# Editing a nanobody against the endoribonuclease YbeY

The nanobody covers a largely helical patch on YbeY from Chloroflexota. Here a leucine, a tyrosine and several alanines lie among histidines and charged side chains, with loops running alongside.

Target sequence: MSTDYDLNVQVLIDTDGPLPVDRLEQAVAWVLRAHDVMQGTGVSVVITDDDEIQQMNRQYRGVDAPTDVLSFPDEPLPGEAEPYLGDLILSLPYIRRQAEAEDHTLSDELALAVIHGTLHLLGYDHDTPAHQDLMWARQEEALRALDIQIVVPRFEFSDSDEEE

Starting nanobody: DVQLQESGGGSVQAGGSLTLSCTASGLTFSISDIGWYRQAPGKERELIATIIGGGSTYYKDSVQGRFIITRDNTGDNTKSTVTLQMNRLKPEDTAVYYCNTYELGSGRETWGQGTRVTVSS

Predicted complex (target, then binder):
Amino acid sequence: MSTDYDLNVQVLIDTDGPLPVDRLEQAVAWVLRAHDVMQGTGVSVVITDDDEIQQMNRQYRGVDAPTDVLSFPDEPLPGEAEPYLGDLILSLPYIRRQAEAEDHTLSDELALAVIHGTLHLLGYDHDTPAHQDLMWARQEEALRALDIQIVVPRFEFSDSDEEE
Amino acid sequence: DVQLQESGGGSVQAGGSLTLSCTASGLTFSISDIGWYRQAPGKERELIATIIGGGSTYYKDSVQGRFIITRDNTGDNTKSTVTLQMNRLKPEDTAVYYCNTYELGSGRETWGQGTRVTVSS
Repeated sequence: MSTDYDLNVQVLIDTDGPLPVDRLEQAVAWVLRAHDVMQGTGVSVVITDDDEIQQMNRQYRGVDAPTDVLSFPDEPLPGEAEPYLGDLILSLPYIRRQAEAEDHTLSDELALAVIHGTLHLLGYDHDTPAHQDLMWARQEEALRALDIQIVVPRFEFSDSDEEE
Repeated sequence: DVQLQESGGGSVQAGGSLTLSCTASGLTFSISDIGWYRQAPGKERELIATIIGGGSTYYKDSVQGRFIITRDNTGDNTKSTVTLQMNRLKPEDTAVYYCNTYELGSGRETWGQGTRVTVSS
């Protein structure tokens, strides 16, 4: 795959056939390009299983549970010619279960996971209503650009969350 | 700290046009997503349009094709002026419009004071 960015997809598990690596790279690249990220910027996507991602989630987040995607941002070194944005870690079996539960394709759900994760690497978050509005707006644009019909629900925030 | 200076707004008849302006200064060299929210009386504040420093835009469906957001950066990208051209205005566009800046590197978010727009039928 040829893009404006240094994208590396590593598959750490045996799969039941090929994964849509080119599409995942295109999805990451689309988000980076939309944000005018410097050409040559690196991103790693690591596809693993529930056990490995749960171990990482416990170690780095203090949460002893599997999840679909973890994002590990990196801070670029000053004067670095080709900066590195960070790592995305995906659990293939987790995402496969989500796709089956929602009657979505695995390819679409994987693309959504890397879009969501890339937005986190860029500094978006969904910890407040305003942050969620902005992140979801950029997420919706990326999904539309890739012809993905998934609609991601918005979280409702309580009054205590708004004041904290 | 980022400082915002908003201008524009006012009252207009349905079908008319208005231009809002927001100048953000004190930005870092990190990427920023700058845009407009609006809040109608008794409703939640809603995001309507944003623009990133490289020119990529987002529009809420209800304003797509009627509103145009543009951005001009100066001062080594520490100062940006974002303009919202609002065409074919409808009474349901009546709201207070807020400029918002979000710097992606730091997560720093800054809100403008708000500019009232009234569209009479």

Residues are numbered sequentially along each chain, not by an antibody scheme. All structures and binding changes here are computed, and none was measured in a laboratory.

At the outset, the nanobody's CDR1 meets target Tyr124, Leu134 and Arg138, its CDR2 lies against Ala34, His35 and the helix bearing Arg138, and its CDR3 reaches Gly123 and Tyr124. Framework residues Tyr37 and Leu47 rest against target Ala130, Asp133 and Leu134.

Each candidate is made from the running best and compared with it. Edited residues always belong to the nanobody, and the partners they touch belong to the target.

## Arginine in place of Ile51

Ile51, in CDR2, only grazes Arg138. The edit is predicted to impair binding severely, and no reliable pose emerges. This position usually faces into the nanobody's core, where a charge could disturb the fold.

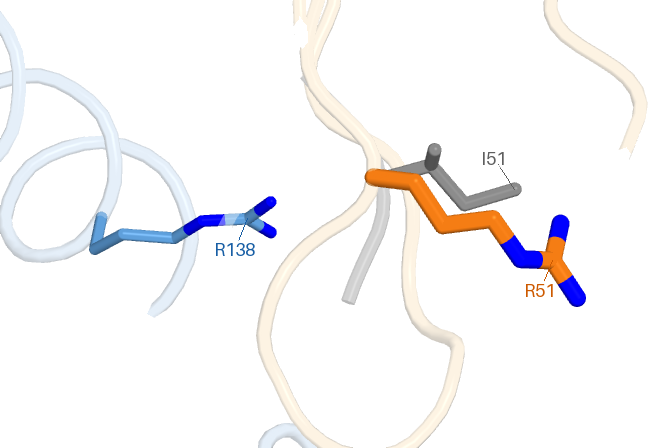
Arginine in place of Ile51 near target Arg138, with the old side chain gray, the new one orange and the target blue. Dashes in these pictures mark polar contacts in a single prediction; the text goes by what most predictions agree on, which may be fewer bonds.

## Phenylalanine in place of Ser32, arginine in place of Gly107

Neither Ser32 in CDR1 nor Gly107 in CDR3 holds a steady contact. Together the edits are predicted to improve binding, and this candidate becomes the running best.

Arg107 forms a salt bridge with Asp125, Phe32 stays clear of the target, and nanobody Ser56 gains a hydrogen bond to Glu141. The charge pairing is a plausible cause, though neither edit is tested alone.

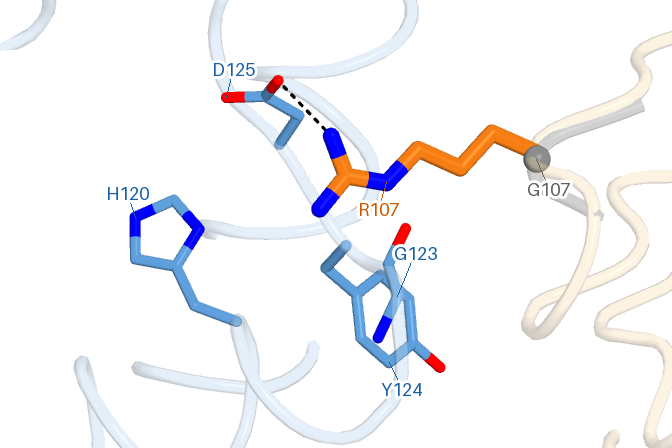
Arginine in place of Gly107, with target His120, Gly123, Tyr124 and Asp125.

## Glutamine in place of Thr50

Thr50 of CDR2 rests on Leu134 and hydrogen-bonds to Arg138. Predicted binding is greatly impaired, leaving the placement uncertain. Glutamine can also form hydrogen bonds, but may be too long for this spot.

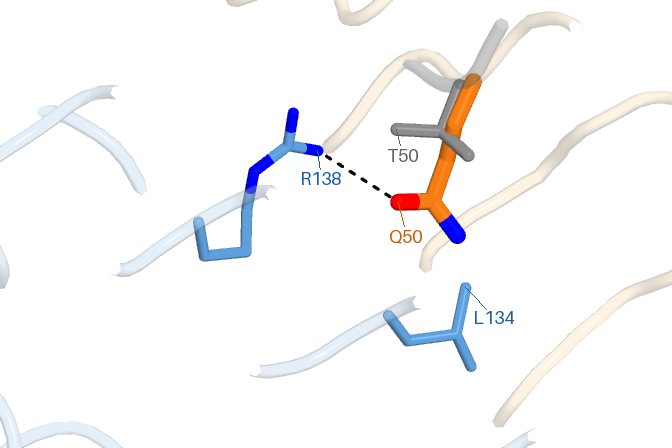
Glutamine in place of Thr50, with target Leu134 and Arg138.

## Alanine in place of Asp33

Asp33 in CDR1 hydrogen-bonds to Tyr124, lies against Leu134 and forms a salt bridge with Arg138. The edit is predicted to impair binding sharply. The nanobody adopts another pose, with Ala33 just brushing Tyr60, which suggests that the lost carboxylate anchors the original arrangement.

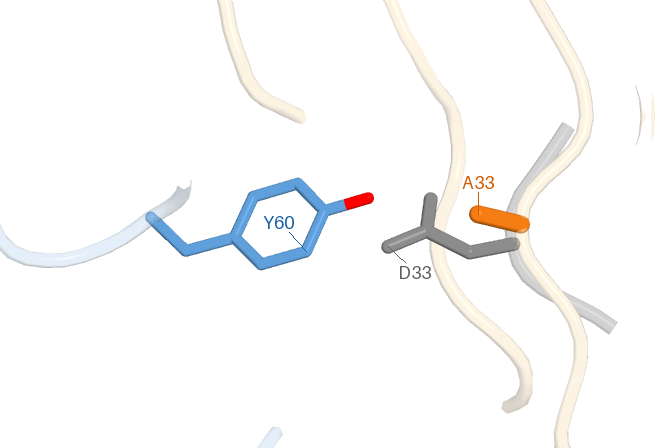
Alanine in place of Asp33, with target Tyr60.

## Phenylalanine in place of Tyr102, proline in place of Arg107

In CDR3, Tyr102 hydrogen-bonds to the Gly123 backbone and contacts Tyr124, His131 and Leu134, while Arg107 pairs with Asp125. A large impairment of binding is predicted, with no dependable pose. The edits remove a hydroxyl and a charge while constraining the loop, and any of these could matter.

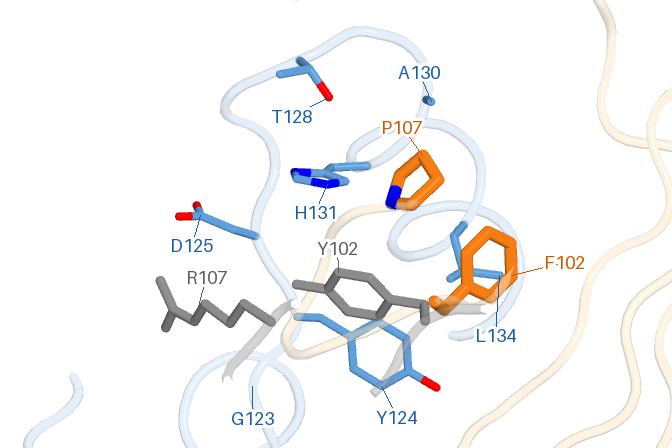
Phenylalanine in place of Tyr102 and proline in place of Arg107, with target Gly123, Tyr124, Asp125, His131 and Leu134.

## Phenylalanine in place of Leu104

Leu104 of CDR3 leans on Tyr124. This edit is predicted to impair binding badly, and the complex cannot be modelled with confidence. Both side chains are hydrophobic, so the ring's size or shape is the likely problem.

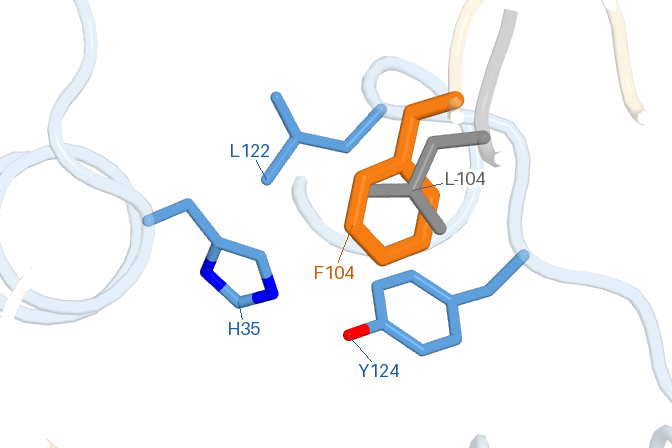
Phenylalanine in place of Leu104, with target His35, Leu122 and Tyr124.

## Glutamate in place of Gly54

Gly54 in CDR2 makes only glancing contact with Asp36. Glutamate is predicted to improve binding and joins the running best.

Glu54 lies against Asp36 and hydrogen-bonds to it through the backbone. Nanobody Ser56 trades its bond to Glu141 for one to the Ala34 backbone. A better-seated loop may outweigh the repulsion between the two nearby acids.

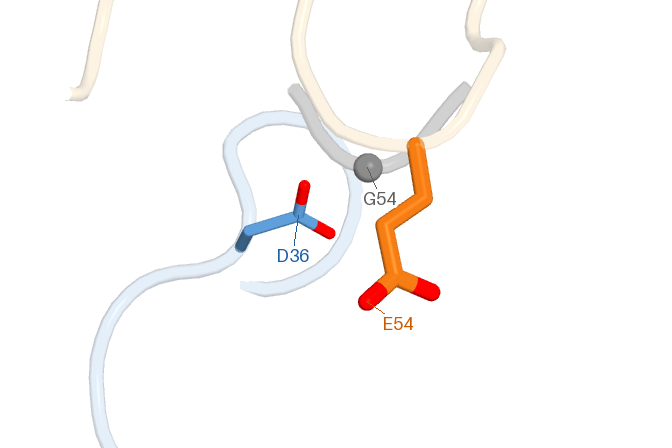
Glutamate in place of Gly54, with target Asp36.

## Isoleucine in place of Asp33, arginine in place of Gly53

Asp33 links Tyr124 and Arg138, while Gly53 in CDR2 skims Asp36. The pair is predicted to impair binding heavily.

Arg53 contacts Asp36 and hydrogen-bonds to the backbone of target Arg33, but Ile33 merely rests on Tyr124. Nanobody Tyr37 loses its bond to Ala130, and Thr50 leaves Leu134. The new contacts apparently cannot replace the lost ones.

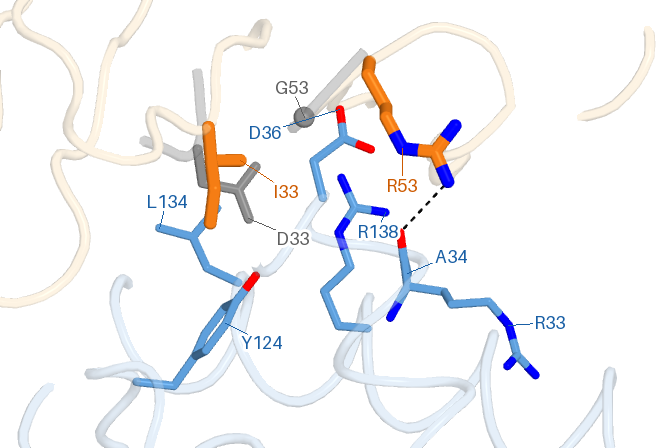
Isoleucine in place of Asp33 and arginine in place of Gly53, with target Arg33, Asp36, Tyr124, Leu134 and Arg138.

## Tyrosine in place of Ile51, arginine in place of Leu104

Ile51 hardly reaches Arg138, and Leu104 sits on Tyr124. No trustworthy pose results, and predicted binding is far weaker. Both edits replace aliphatic residues with larger ones, so crowding at either position is possible.

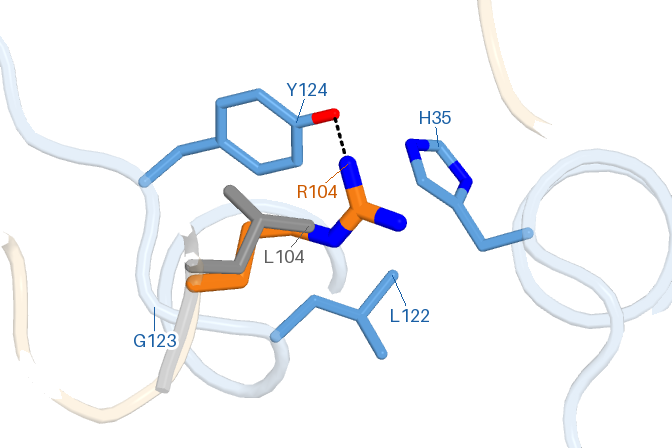
Arginine in place of Leu104, with target His35, Leu122, Gly123 and Tyr124.

## Tryptophan in place of Ile52, aspartate in place of Glu54

Ile52 in CDR2 fits against His35 and Arg138, and Glu54 against Asp36. These edits are predicted to impair binding greatly, with no settled pose. Tryptophan may overfill its space, or the shorter acid may hold its charge too near Asp36.

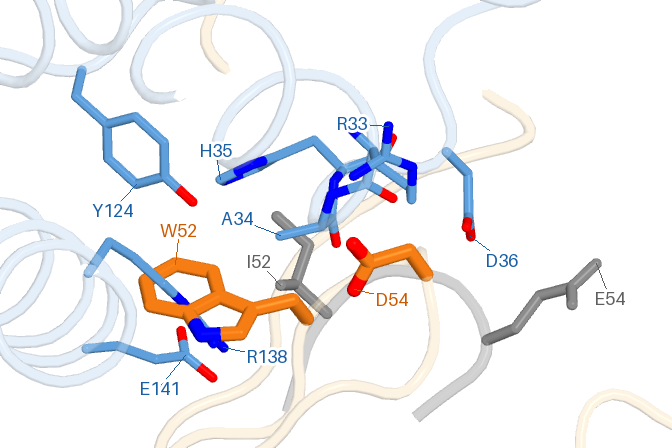
Tryptophan in place of Ile52 and aspartate in place of Glu54, with target His35, Asp36 and Arg138.

## Tryptophan in place of Asp33, asparagine in place of Gly53

Asp33 engages Tyr124, Leu134 and Arg138, whereas Gly53 scarcely meets Asp36. The prediction is a severe impairment of binding, without a credible pose. Losing the acid could suffice, although asparagine may contribute.

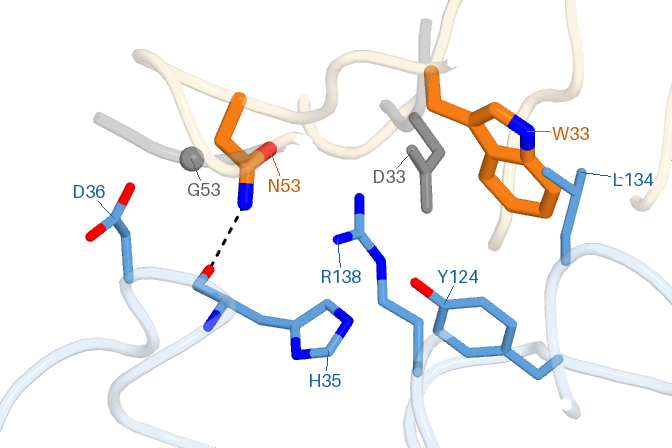
Tryptophan in place of Asp33 and asparagine in place of Gly53, with target His35, Asp36, Tyr124, Leu134 and Arg138.

## Leucine in place of Ile31

In the running best, Ile31 of CDR1 lightly touches His35. Predicted binding is essentially unchanged, so isoleucine stays. Leu31 makes fuller contact with His35, but this peripheral packing seems to add little.

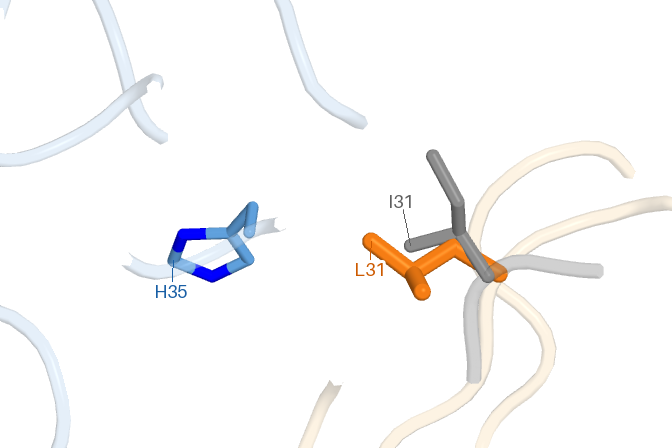
Leucine in place of Ile31, with target His35.

## Tryptophan in place of Ser56

Ser56 in CDR2 hydrogen-bonds to the Ala34 backbone and, through its own backbone, to Arg138. The edit is predicted to impair binding.

Trp56 spreads over Trp30, Ala34 and Glu141, and nanobody Arg107 gains contact with Gly123. Both of serine's hydrogen bonds disappear, however, and they are probably worth more than the added surface.

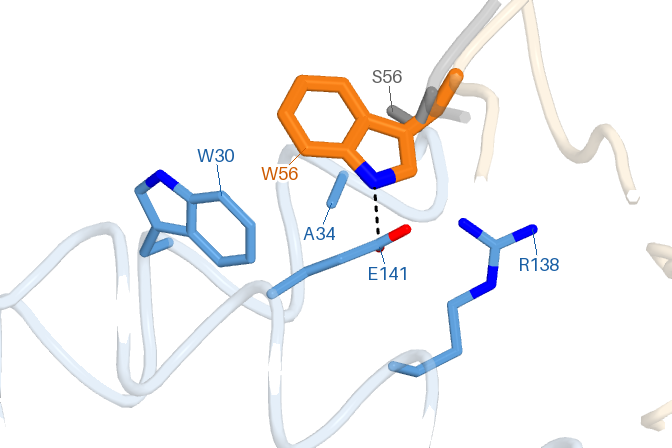
Tryptophan in place of Ser56, with target Trp30, Ala34, Arg138 and Glu141.

## Asparagine in place of Gly53, glutamine in place of Tyr58

Gly53 grazes Asp36, and Tyr58 of CDR2 covers Ala137. Binding is predicted to be much impaired. The pose shifts, putting Gln58 against Pro129 and Phe157 and leaving Asn53 without a steady partner. The loss of either the ring or glycine's flexibility could be responsible.

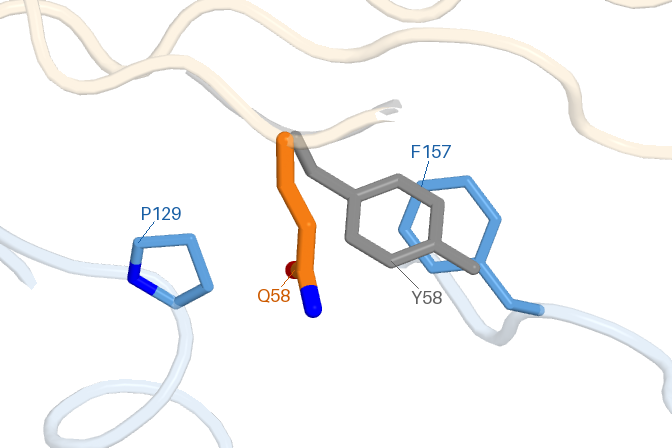
Glutamine in place of Tyr58, with target Pro129 and Phe157.

## Glutamate in place of Asp33, aspartate in place of Glu109

Asp33 holds Tyr124, Leu134 and Arg138, while Glu109 in CDR3 just brushes Ala130 and His131. This pair is predicted to improve binding, and both edits carry forward.

Glu33 keeps all of aspartate's interactions and also lies against Tyr124, a contact that nanobody Tyr102 gives up. Asp109 hydrogen-bonds to His131. Both charges are preserved, so a better-matched reach at one or both positions is the likely explanation.

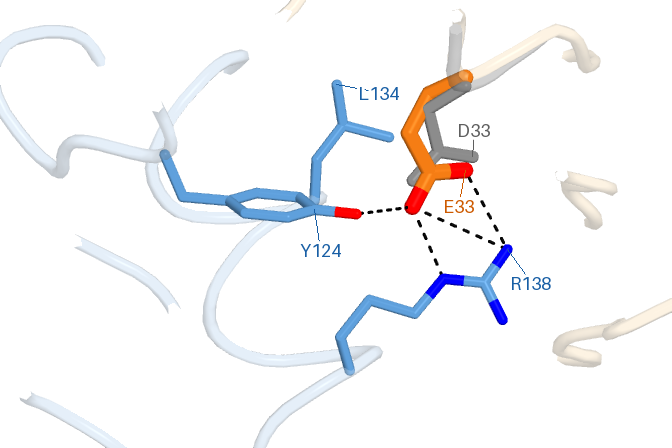
Glutamate in place of Asp33, with target Tyr124, Leu134 and Arg138.

## Arginine in place of Tyr58, isoleucine in place of Tyr102

Tyr58 now rests on Ala137 and Glu141, and Tyr102 bonds to the Gly123 backbone while touching His131 and Leu134. The edits are predicted to impair binding drastically, and no pose is convincing. Either tyrosine may be needed for its broad, flat contact.

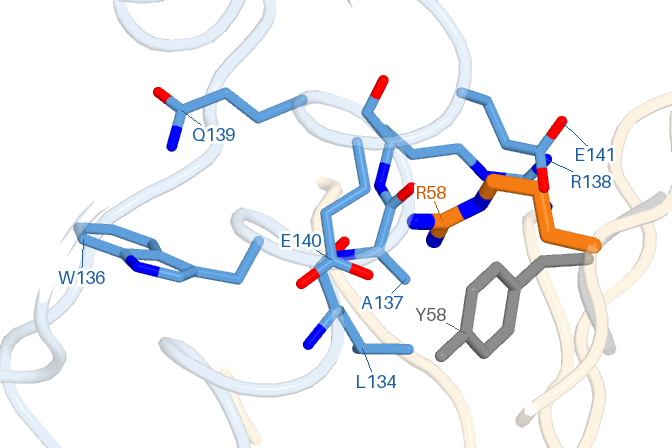
Arginine in place of Tyr58, with target Ala137, Arg138 and Glu141.

## Alanine in place of Glu33, phenylalanine in place of Leu104

Glu33 bridges Tyr124 and Arg138, and Leu104 contacts Gly123 and Tyr124. Predicted binding falls steeply, with the placement unresolved. This is consistent with earlier candidates, in which alanine at 33 and phenylalanine at 104 are each damaging alone.

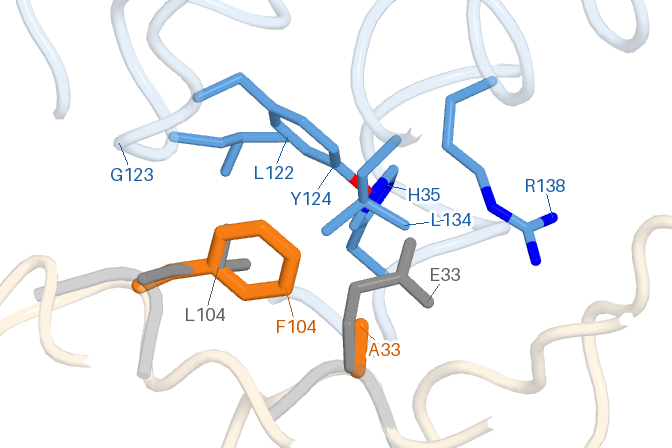
Alanine in place of Glu33 and phenylalanine in place of Leu104, with target Gly123, Tyr124, Leu134 and Arg138.

## Serine in place of Phe29

Phe29 in CDR1 has no steady partner on the target. The edit is predicted to improve binding and enters the running best. Ser29 makes no steady contact either, although nanobody Glu54 gains packing against Asp36. The contacts do not really explain this result, and the effect may be indirect.

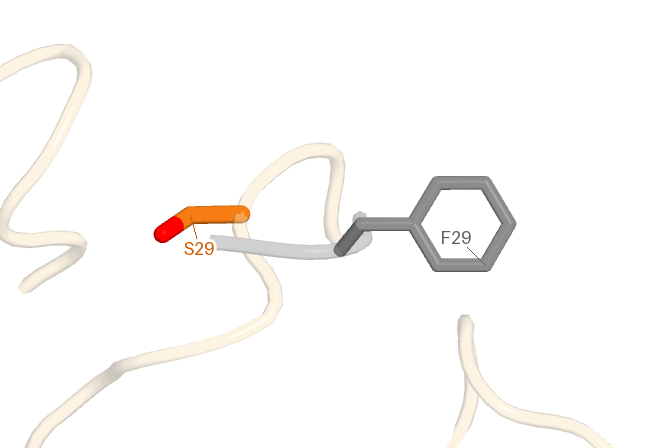
Serine in place of Phe29, with no target residue close enough to be drawn.

## The overall best design

The best design carries Ser29, Phe32, Glu33, Glu54, Arg107 and Asp109. It is predicted to bind far better than the starting nanobody, with a confidently modelled interface.

Final nanobody: DVQLQESGGGSVQAGGSLTLSCTASGLTSSIFEIGWYRQAPGKERELIATIIGEGSTYYKDSVQGRFIITRDNTGDNTKSTVTLQMNRLKPEDTAVYYCNTYELGSRRDTWGQGTRVTVSS

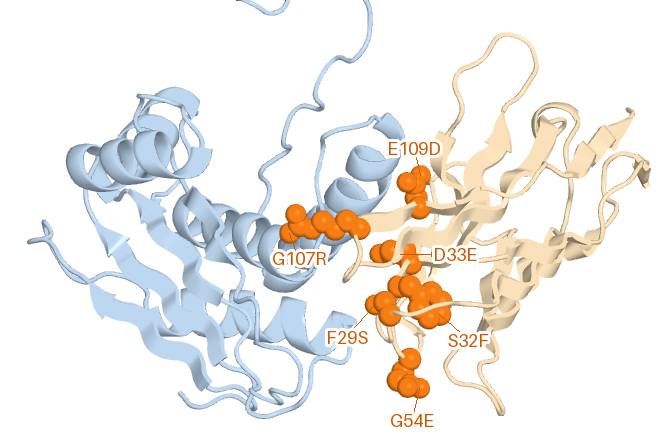
The final complex, with the target pale blue, the nanobody pale orange and the changed side chains as orange spheres.

## What this target wants from a binder

Above all, the predictions favor an acid at nanobody position 33, pairing with target Arg138 and hydrogen-bonding to Tyr124. Around it they favor compact side chains: Thr50 on Leu134, Ile52 against His35 and Arg138, and Leu104 on Tyr124. Framework Tyr37, Leu47 and Trp111 cover the helix around Ala130, Asp133 and Leu134.

Toward the edges, the predictions favor Ser56 for its hydrogen bonds to Ala34 and Arg138, and Glu54 against Asp36 despite their like charges. The best design also keeps Tyr58 on Ala137 and Tyr102 bonded to Gly123, and adds Asp109 at His131 and Arg107, which ends up against Gly123 without its salt bridge to Asp125. These four positions are edited only in pairs, so their individual worth is less certain.

The predictions argue against removing the acid at 33 and against the larger side chains tried at 50, 51, 56 and 104. Enlarging Ile52 or Gly53 is also suspect, though only on the evidence of paired edits.